# Fitting an antibody to an arginine-rich surface

How do you grip a surface crowded with positive charge? Arginine and lysine are flexible and well hydrated, and each presents two kinds of chemistry: a charged tip that can pair with a carboxylate, and a hydrocarbon stem that can lie against a nonpolar group. Our site, on photoactive yellow protein from Myxococcales, mixes such side chains with aromatic rings, and our binder is an antibody Fv. Every structure here is predicted, and every verdict on binding is computed from those structures rather than measured.

Here is the target: MRHGILEAESLTEDRLGQLSPEEFDALPFGAIKLDAEGRVLIYNAAESAFSRRKPVSVLGRRFFEEVAPCTNVASFRGRFDTLVERGHGTESFDFQFRFRWGTRNVRIRLMVLGDGSRWVFVTAVLTALIPLGEG

And here is the starting antibody: VH: EVQLVQSGAEVKKPGESLKISCKGSGYTFTDYNIGWVRQMPGKGLEWMGDIEPKNSDKYYSEKFKVQVTISADKSISTAYLQWSSLKASDTAMYYCARVNQKKPLALDYWGQGTLVTVSS VL: DIVMTQTPLSLSVTPGQPASISCRSSQSLENSDGKYYLHWYLQKPGQSPQLLIYEVSKRFEGVPDRFSGSGSGTDFTLKISRVEAEDVGVYYCMQSSWEPDTFGQGTKVEIK

This is the structural model for those sequences.
């Protein structure tokens, strides 16, 4: 197991504020920070590898409308918008990303902090493996 | 035998709409994405986007996202590429191709192409 | 976007001679699964492109074994051990490791 933060669920507001850019890229799960308009401010290495998108191709773009339109639904964006309206809070739920290369099950954690920062954490769940060499 | 058959060449004026088609046969149409590739006159190949016919999920290149609409009718094994308002710069050859997820996103079978000419 | 750069852009080959085409990506094509999603296509004069090689080195069905692919990281090569007249056309590499999929600019192979 990695020393430190192993799951998005264990990440506190205080720990989140202490992480360097290098530490964000070392997290074993995806980390995305959004601005008030939903534009991507941070897109760590784990999320980049998961989505097959380099940070330079997503930074500054709108997350729900441009980067991940499959999340622009009530079961994801609706929960996010509710937290934003409250001004603070967290919510975790299962979600399914459909990519050109296949469907991936994830655990999502949304965080809206008192300072107005907005976060999406993505933990991949390996529920289906394609057998190699099957004849 | 896997085949992708595209609709015939089109000559259009700027501002007109157009919908071209790509019909798949010889395989289970809903098992593979259909991708669209543009080739401008005398130029190379550009990936435009693809569609998963089973659920109508669409994946666009950012360059083409607002220029075209990709769709499919799985009941007739057909994918479509359409413009609401053509520009002269849309003059190109347009190919459809089958996306093979296990040859990881390689375009394994191609249609014959549809030449679209847009001129005043 | 990942830029794919092919060299040479044009190549004249005597029949029976080998040919080699280079494709270089602006960033590593290694995916999280340790694989490289790099493919090669041939567009013969007046025809649609056709798949030759997928996943760096795997020949597609019906492709003669005189075609081979190799490479890793950012550097990839297509080789034709003995060029035949039917091999003329434009060769394209394409990466699907990182969105969006991008093609090289093409290498025209001619018989001299």
């Amino acid at each position: 197991m990695r020393h430190g933060i192993l799951e998005a669920e264990s990440l506190t507001e205080d720990r989140l504020g202490q992480l360097s850019p290098e530490e964000f890229d070392a997290l074993p799960f995806g980390a995305i920070k959004l601005d008030a308009e939903g534009r991507v401010l941070i897109y760590n290495a784990a999320e980049s590898a998961f989505s097959r998108r380099k940070p330079v191709s997503v930074l500054g773009r709108r997350f729900f409308e441009e980067v991940a339109p499959c999340t622009n639904v009530a079961s994801f964006r609706g929960r996010f918008d509710t937290l934003v309206e409250r001004g603070h809070g967290t919510e975790s739920f299962d979600f399914q990303f459909r990519f050109r290369w296949g469907t991936r099950n994830v655990r999502i954690r949304l965080m809206v902090l008192g300072d107005g920062s907005r976060w999406v954490f993505v933990t991949a769940v390996l529920t289906a493996l394609i057998p190699l060499g099957e004849g | 035998e896997v085949q992708l058959v595209q609709s015939g060449a089109e000559v259009k004026k700027p501002g007109e709409s157009l919908k071209i088609s790509c019909k798949g046969s010889g395989y289970t149409f809903t098992d593979y994405n259909i991708g669209w590739v543009r080739q401008m006159p005398g130029k190379g190949l550009e990936w435009m986007g693809d569609i998963e016919p089973k659920n109508s999920d669409k994946y666009y290149s950012e360059k083409f996202k607002v220029q075209v609409t990709i769709s499919a009718d799985k009941s007739i094994s057909t994918a479509y590429l359409q413009w609401s308002s053509l520009k002269a710069s849309d003059t190109a050859m347009y190919y459809c191709a089958r996306v093979n997820q296990k040859k990881p996103l390689a375009l394994d079978y191609w249609g014959q192409g549809t030449l679209v000419t847009v001129s005043s | 976007d990942i830029v794919m750069t092919q060299t040479p852009l044009s190549l004249s080959v005597t029949p029976g001679q080998p040919a080699s085409i280079s494709c270089r990506s602006s960033q590593s094509l290694e995916n999280s699964d340790g694989k490289y999603y790099l493919h090669w296509y041939l567009q013969k004069p007046g025809q649609s492109p056709q798949l030759l090689i997928y996943e760096v080195s795997k020949r597609f069905e019906g492709v003669p074994d005189r075609f081979s692919g190799s490479g890793s990281g950012t550097d990839f090569t297509l080789k034709i051990s003995r060029v035949e007249a039917e091999d003329v056309g434009v060769y394209y590499c394409m990466q699907s490791s990182w969105e969006p999929d991008t093609f090289g600019q093409g290498t025209k192979v001619e018989i001299k």

We'll call the heavy chain HC and the light chain LC, numbering each sequentially rather than by an antibody scheme. Each mutant is made from the parent, meaning the best design so far.

In the starting model, LC mainly faces the target loop of Arg52, Arg53 and Lys54. HC mainly faces the target stretch from Arg98 to Trp101, and both chains converge on target Arg100.

## The light-chain loops

We begin in CDR-L3 with LC W98Q+E99D. LC Trp98 lies across target Arg52, Arg53 and Lys54. LC Glu99 makes a backbone-to-backbone hydrogen bond with target Arg52, forms a salt bridge with Arg53 and touches Trp101.

Built from the starting design, this mutant is predicted to be by far the weaker binder. It cannot be placed reliably on the target, so we have no new contacts to inspect. Removing a broad ring and shortening an acid could each undermine the grip on this loop, and we cannot separate the two.

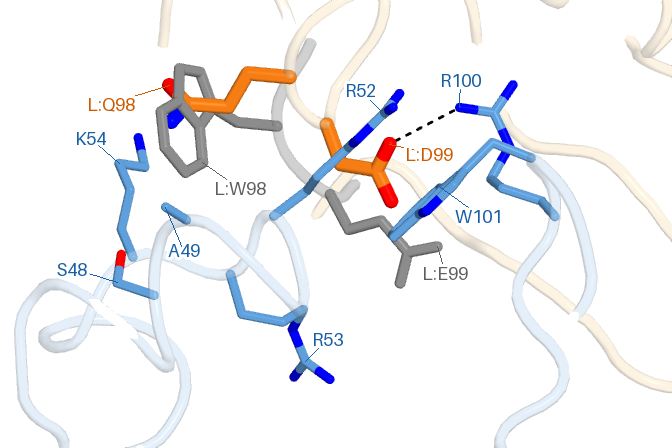
LC W98Q+E99D is shown with target Arg52, Arg53, Lys54 and Trp101, with old side chains in gray, new ones in orange and target residues in blue. Each close-up shows one of several predicted models, with close polar atoms joined by dashes; only those that persist from model to model count as bonds in the text.

Next comes LC S32L+W98E. LC Ser32, in CDR-L1, has no steady target partner, while LC Trp98 covers those three basic residues. With this pair, the predicted hold on the target loosens.

LC Glu98 forms a salt bridge with target Lys54 but misses both arginines, and LC Leu32 only grazes target Ala49 and Phe50. The antibody shifts, bringing LC Glu99 against target Arg100. Perhaps a charge pair is a poor trade for a ring spanning the loop, although the leucine may also matter.

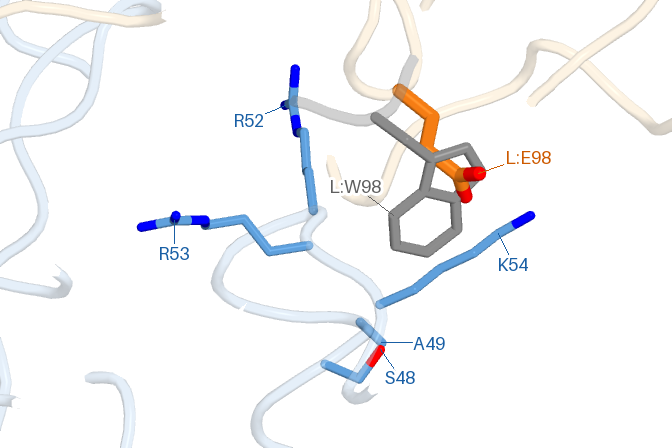
LC W98E is shown with target Arg52, Arg53 and Lys54.

Now take LC S96D, at a CDR-L3 serine that just brushes target Arg52. Carrying it, the antibody forms a far weaker predicted interaction than the parent does, and no dependable pose emerges. An acid near an arginine sounds attractive, but it may have to shed water here without reaching a good pairing geometry.

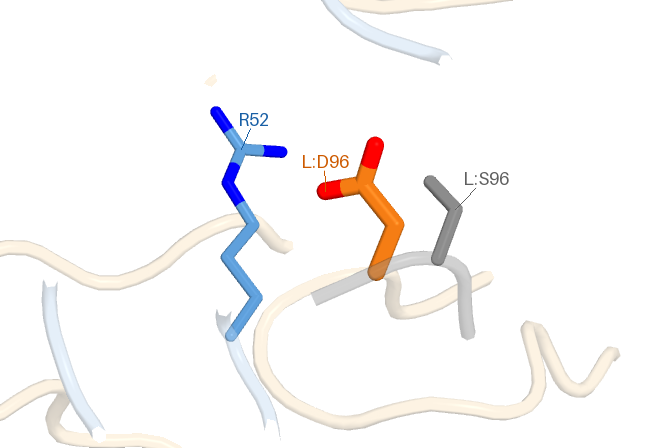
LC S96D is shown with target Arg52.

## CDR-L1 and the heavy-chain loops

Consider HC Y59I + LC N31W. HC Tyr59, in CDR-H2, hydrogen-bonds to the backbone of target Arg98 and rests against Phe99 and Arg100. LC Asn31, in CDR-L1, skims target Arg52. This mutant is computed to be a weaker binder than its parent.

LC Trp31 does settle against target Ala49 and Arg52. But HC Ile59 reaches only target Arg100, and the framework residue HC Trp47 loses touch with that arginine. The thinner HC packing plausibly outweighs whatever the new ring adds.

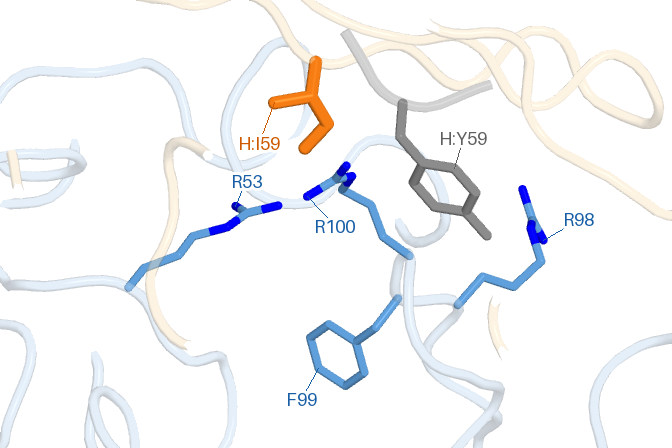
HC Y59I is shown with target Arg98, Phe99 and Arg100.

LC S28G removes a CDR-L1 side chain with no lasting target contact. With it, the modelled hold is essentially unchanged, and we keep the parent. The glycine makes no steady contact either. Elsewhere, HC Tyr59 loses its hydrogen bond to the target backbone, which suggests that this bond contributes little.

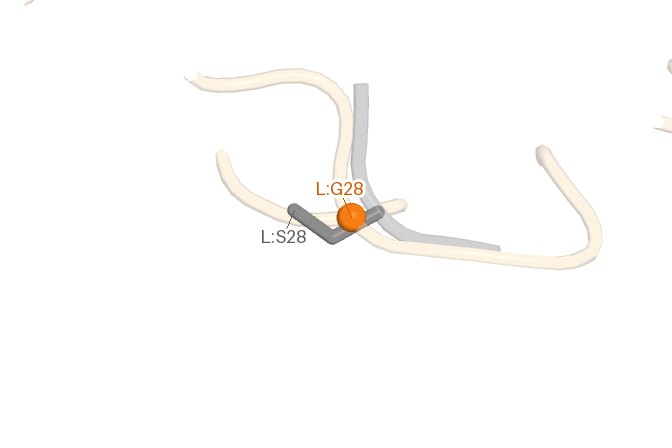
LC S28G is shown, with no target residue near enough to draw.

Now for HC K103L + LC N31L. HC Lys103, in CDR-H3, has no regular target partner, and LC Asn31 has its glancing contact with target Arg52. With both substitutions, the predicted interaction is stronger than the parent's, so this becomes our new parent.

LC Leu31 now lies against target Arg52, while HC Leu103 stays out of steady contact, and the HC Tyr59 hydrogen bond again disappears. Leucine may suit the arginine's hydrocarbon stem, and removing a lysine may ease repulsion from this basic site. Either could explain the gain.

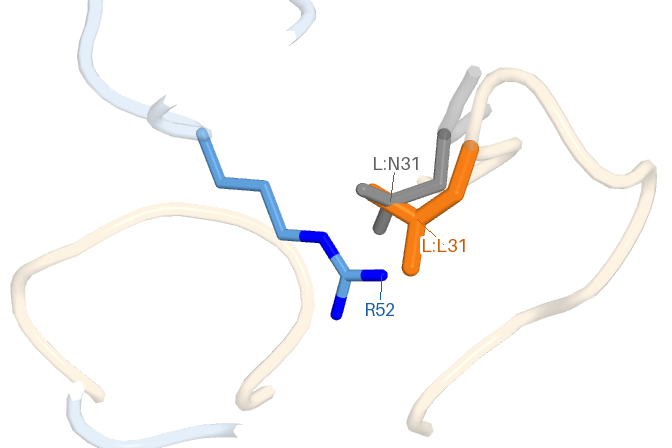
LC N31L is shown with target Arg52.

## Around target Arg98, Arg100 and Trp101

HC D57E + LC E99I alters two acids. HC Asp57, in CDR-H2, forms a salt bridge with target Arg98. LC Glu99 pairs with target Arg53 and bonds to the backbone of Arg52. Set against the new parent, this is predicted to be a much weaker binder.

HC Glu57 touches target Arg98 without the salt bridge, and LC Ile99 merely grazes target Arg100. The antibody moves, gaining CDR-L1 contacts with target Ser48, Arg52 and Lys54, but losing HC framework contacts with target Arg61 and Arg100. The original acids probably help set the docking position, though we cannot say which matters more.

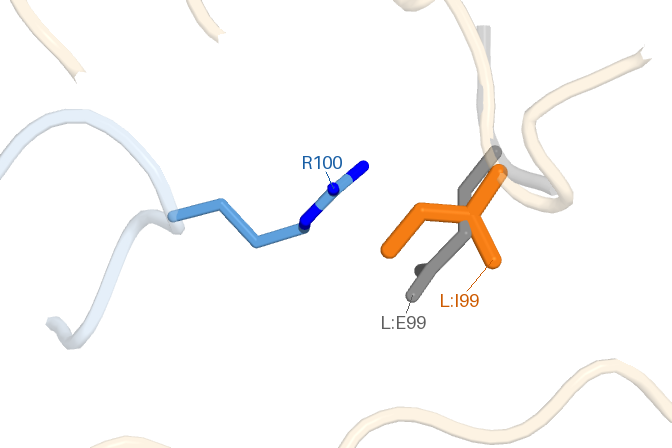
LC E99I is shown with target Arg100, the old binder overlaid on the new pose.

In HC E52Q+V99W, we replace a CDR-H2 glutamate with no steady target contact and a CDR-H3 valine that just reaches target Arg100. The predicted grip stays about the same, and neither substitution is kept.

HC Trp99 presses against target Arg100, but HC Gln101 loses its hydrogen bond to that residue and HC Leu105 loses its contact with it. LC Tyr37 also gives up a hydrogen bond to target Arg52. The added bulk seems to trade one contact for others.

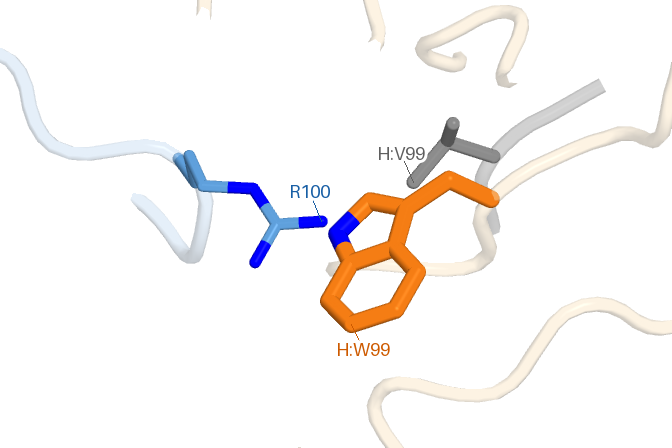
HC V99W is shown with target Arg100.

HC E52A+L105V trims the same glutamate, along with a CDR-H3 leucine that rests on target Arg100 and Trp101. The computed interaction roughly matches that of the parent, which we retain. HC Val105 keeps only the contact with target Trp101. Apparently neither the leucine's extra reach nor the charge of HC Glu52 is critical.

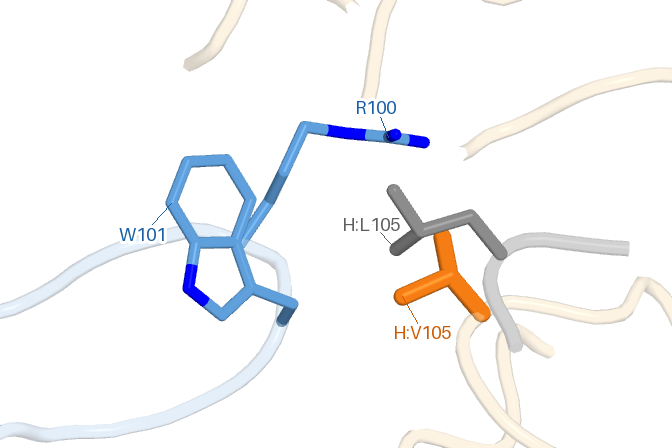
HC L105V is shown with target Arg100 and Trp101.

Next door is HC P104K, at a CDR-H3 proline with no consistent target contact. This mutant is predicted to be the stronger binder, and it becomes the parent.

The lysine finds no steady partner either, so contacts do not explain the gain. Replacing proline may let the loop backbone sit more comfortably, but that is conjecture.

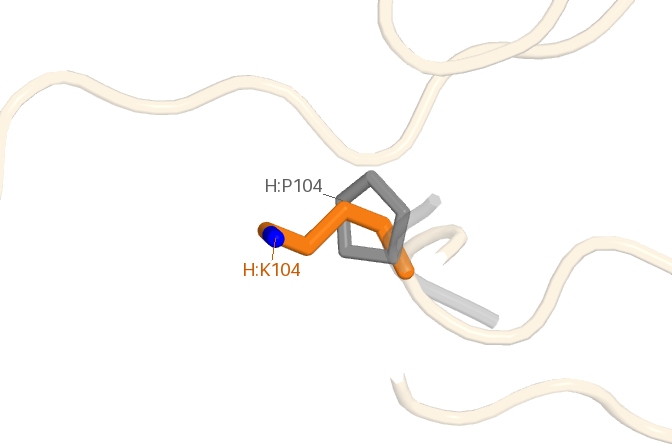
HC P104K is shown, with no target residue within drawing distance.

## Where the two chains meet the target

We turn to HC Y59N + LC D101Y. Both original residues meet target Arg100, HC Tyr59 through packing and LC Asp101, in CDR-L3, through a salt bridge. With this pair, the predicted hold loosens sharply.

There is no trustworthy pose to interpret. Taking a ring from one side of the arginine and crowding another in nearby may distort its pocket. We cannot conclude that the salt bridge itself is essential.

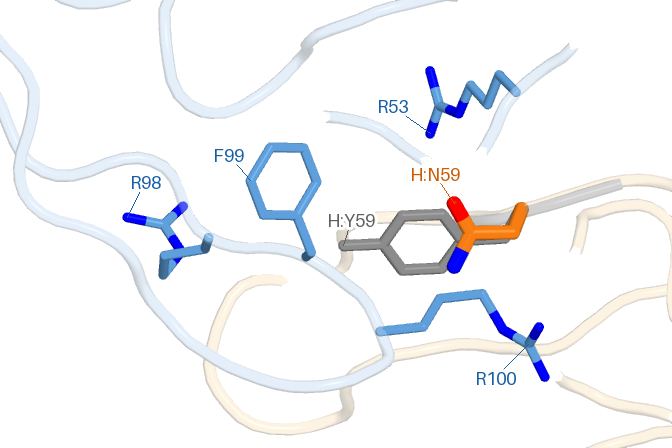
HC Y59N is shown with target Arg98, Phe99 and Arg100, the mutant overlaid on the earlier design's pose.

Then comes HC Q101R + LC L31N. HC Gln101, in CDR-H3, hydrogen-bonds to the backbone of target Arg100 and touches Trp101, while LC Leu31 leans on target Arg52. The resulting interaction is predicted to be weaker than the parent's.

Yet HC Arg101 keeps the backbone bond, LC Asn31 hydrogen-bonds to target Arg52, and LC Asp33 gains a salt bridge with that same arginine. These contacts do not account for the decline. Extra positive charge beside target Arg100 could be responsible, as could the loss of the leucine.

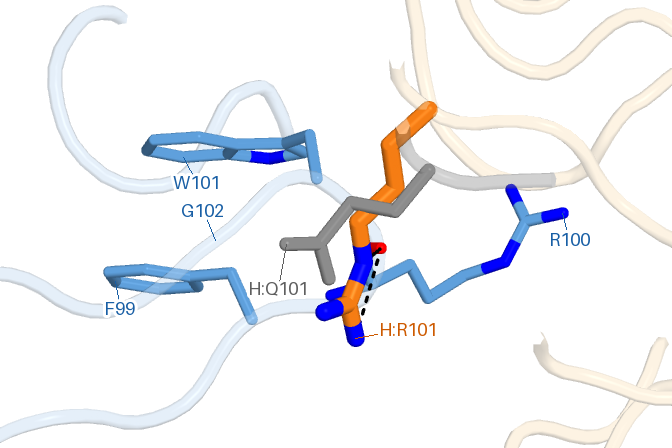
HC Q101R is shown with target Arg100 and Trp101.

HC D50E+L105F enlarges two side chains. HC Asp50, in CDR-H2, sits against target Arg100 and forms a salt bridge with it, and HC Leu105 touches target Arg100 and Trp101. With these substitutions, the modelled hold slackens.

HC Glu50 keeps the salt bridge but loses the packing, while HC Phe105 retains both partners. HC Trp47 parts from target Arg100, and the hydrogen bond from HC Gln101 moves to the backbone of target Trp101. The larger residues likely disturb a close fit around the arginine.

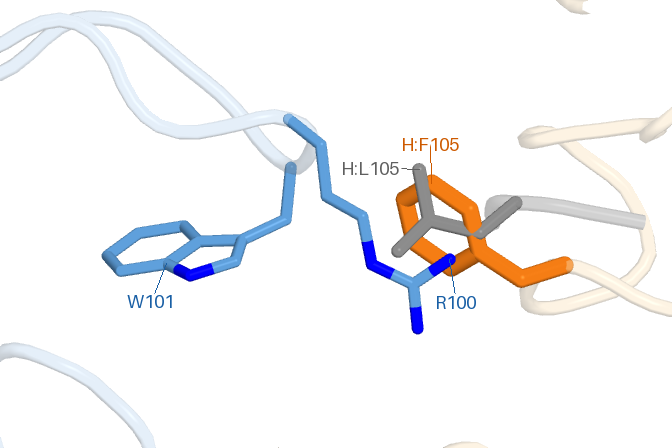
HC L105F is shown with target Arg100 and Trp101.

Now consider LC S32E+D101P. LC Ser32 has no steady target contact, and LC Asp101 makes its salt bridge with target Arg100. With this pair, the predicted hold tightens, and we carry both substitutions forward.

LC Glu32 rests against Ala49, in a target helix. LC Pro101 fits against target Arg100, and LC Glu99 now touches that arginine and supplies a salt bridge. That handover may be why the aspartate can go, while the new glutamate preserves the net charge. Neither substitution was tried alone, so the credit belongs to the pair.

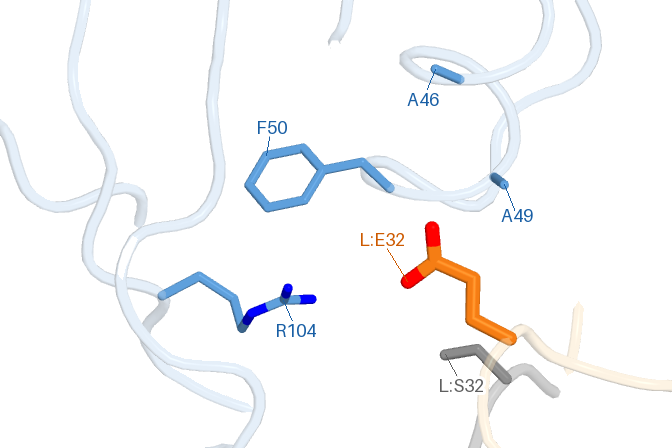
LC S32E is shown with target Ala46, Ala49, Phe50 and Arg104.

## The whole interface

That last mutant is our best design, predicted to bind far more strongly than the start. It carries HC K103L+P104K and LC N31L+S32E+D101P.

Here is its sequence: VH: EVQLVQSGAEVKKPGESLKISCKGSGYTFTDYNIGWVRQMPGKGLEWMGDIEPKNSDKYYSEKFKVQVTISADKSISTAYLQWSSLKASDTAMYYCARVNQKLKLALDYWGQGTLVTVSS VL: DIVMTQTPLSLSVTPGQPASISCRSSQSLELEDGKYYLHWYLQKPGQSPQLLIYEVSKRFEGVPDRFSGSGSGTDFTLKISRVEAEDVGVYYCMQSSWEPPTFGQGTKVEIK

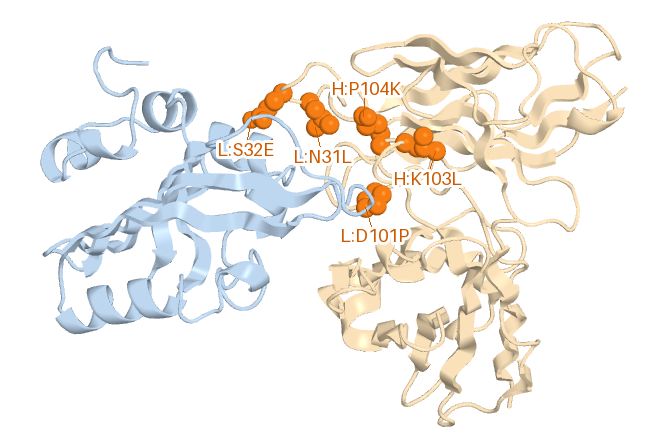
The final complex is shown with the target in pale blue, the antibody in pale orange and the side chains that differ from the start as orange spheres.

So what does this target want? Around target Arg100, the predictions favor a close-fitting pocket: acids at HC Asp50 and LC Glu99, aromatic walls at HC Trp47 and Tyr59, modest nonpolar side chains at HC Leu105 and LC Pro101, and a neutral hydrogen-bonding partner at HC Gln101. Alongside, HC Asp57 and Glu62 pair with target Arg98 and Arg61, respectively.

Across target Arg52 to Lys54, they favor the broad ring of LC Trp98, supported by LC Leu31 and Tyr37, with LC Glu32 reaching the adjoining helix. They also prefer lysine to proline at HC position 104, even without a steady contact.

They argue against an aspartate at LC position 96. With less certainty, because the substitutions came in pairs, they discourage removing the rings of LC Trp98 or HC Tyr59, replacing LC Glu99, lengthening the HC aspartates, and putting arginine at HC position 101 or tyrosine at LC position 101. On this basic surface, the favored designs cover the stems of the charged side chains and place acids where they can reach the tips.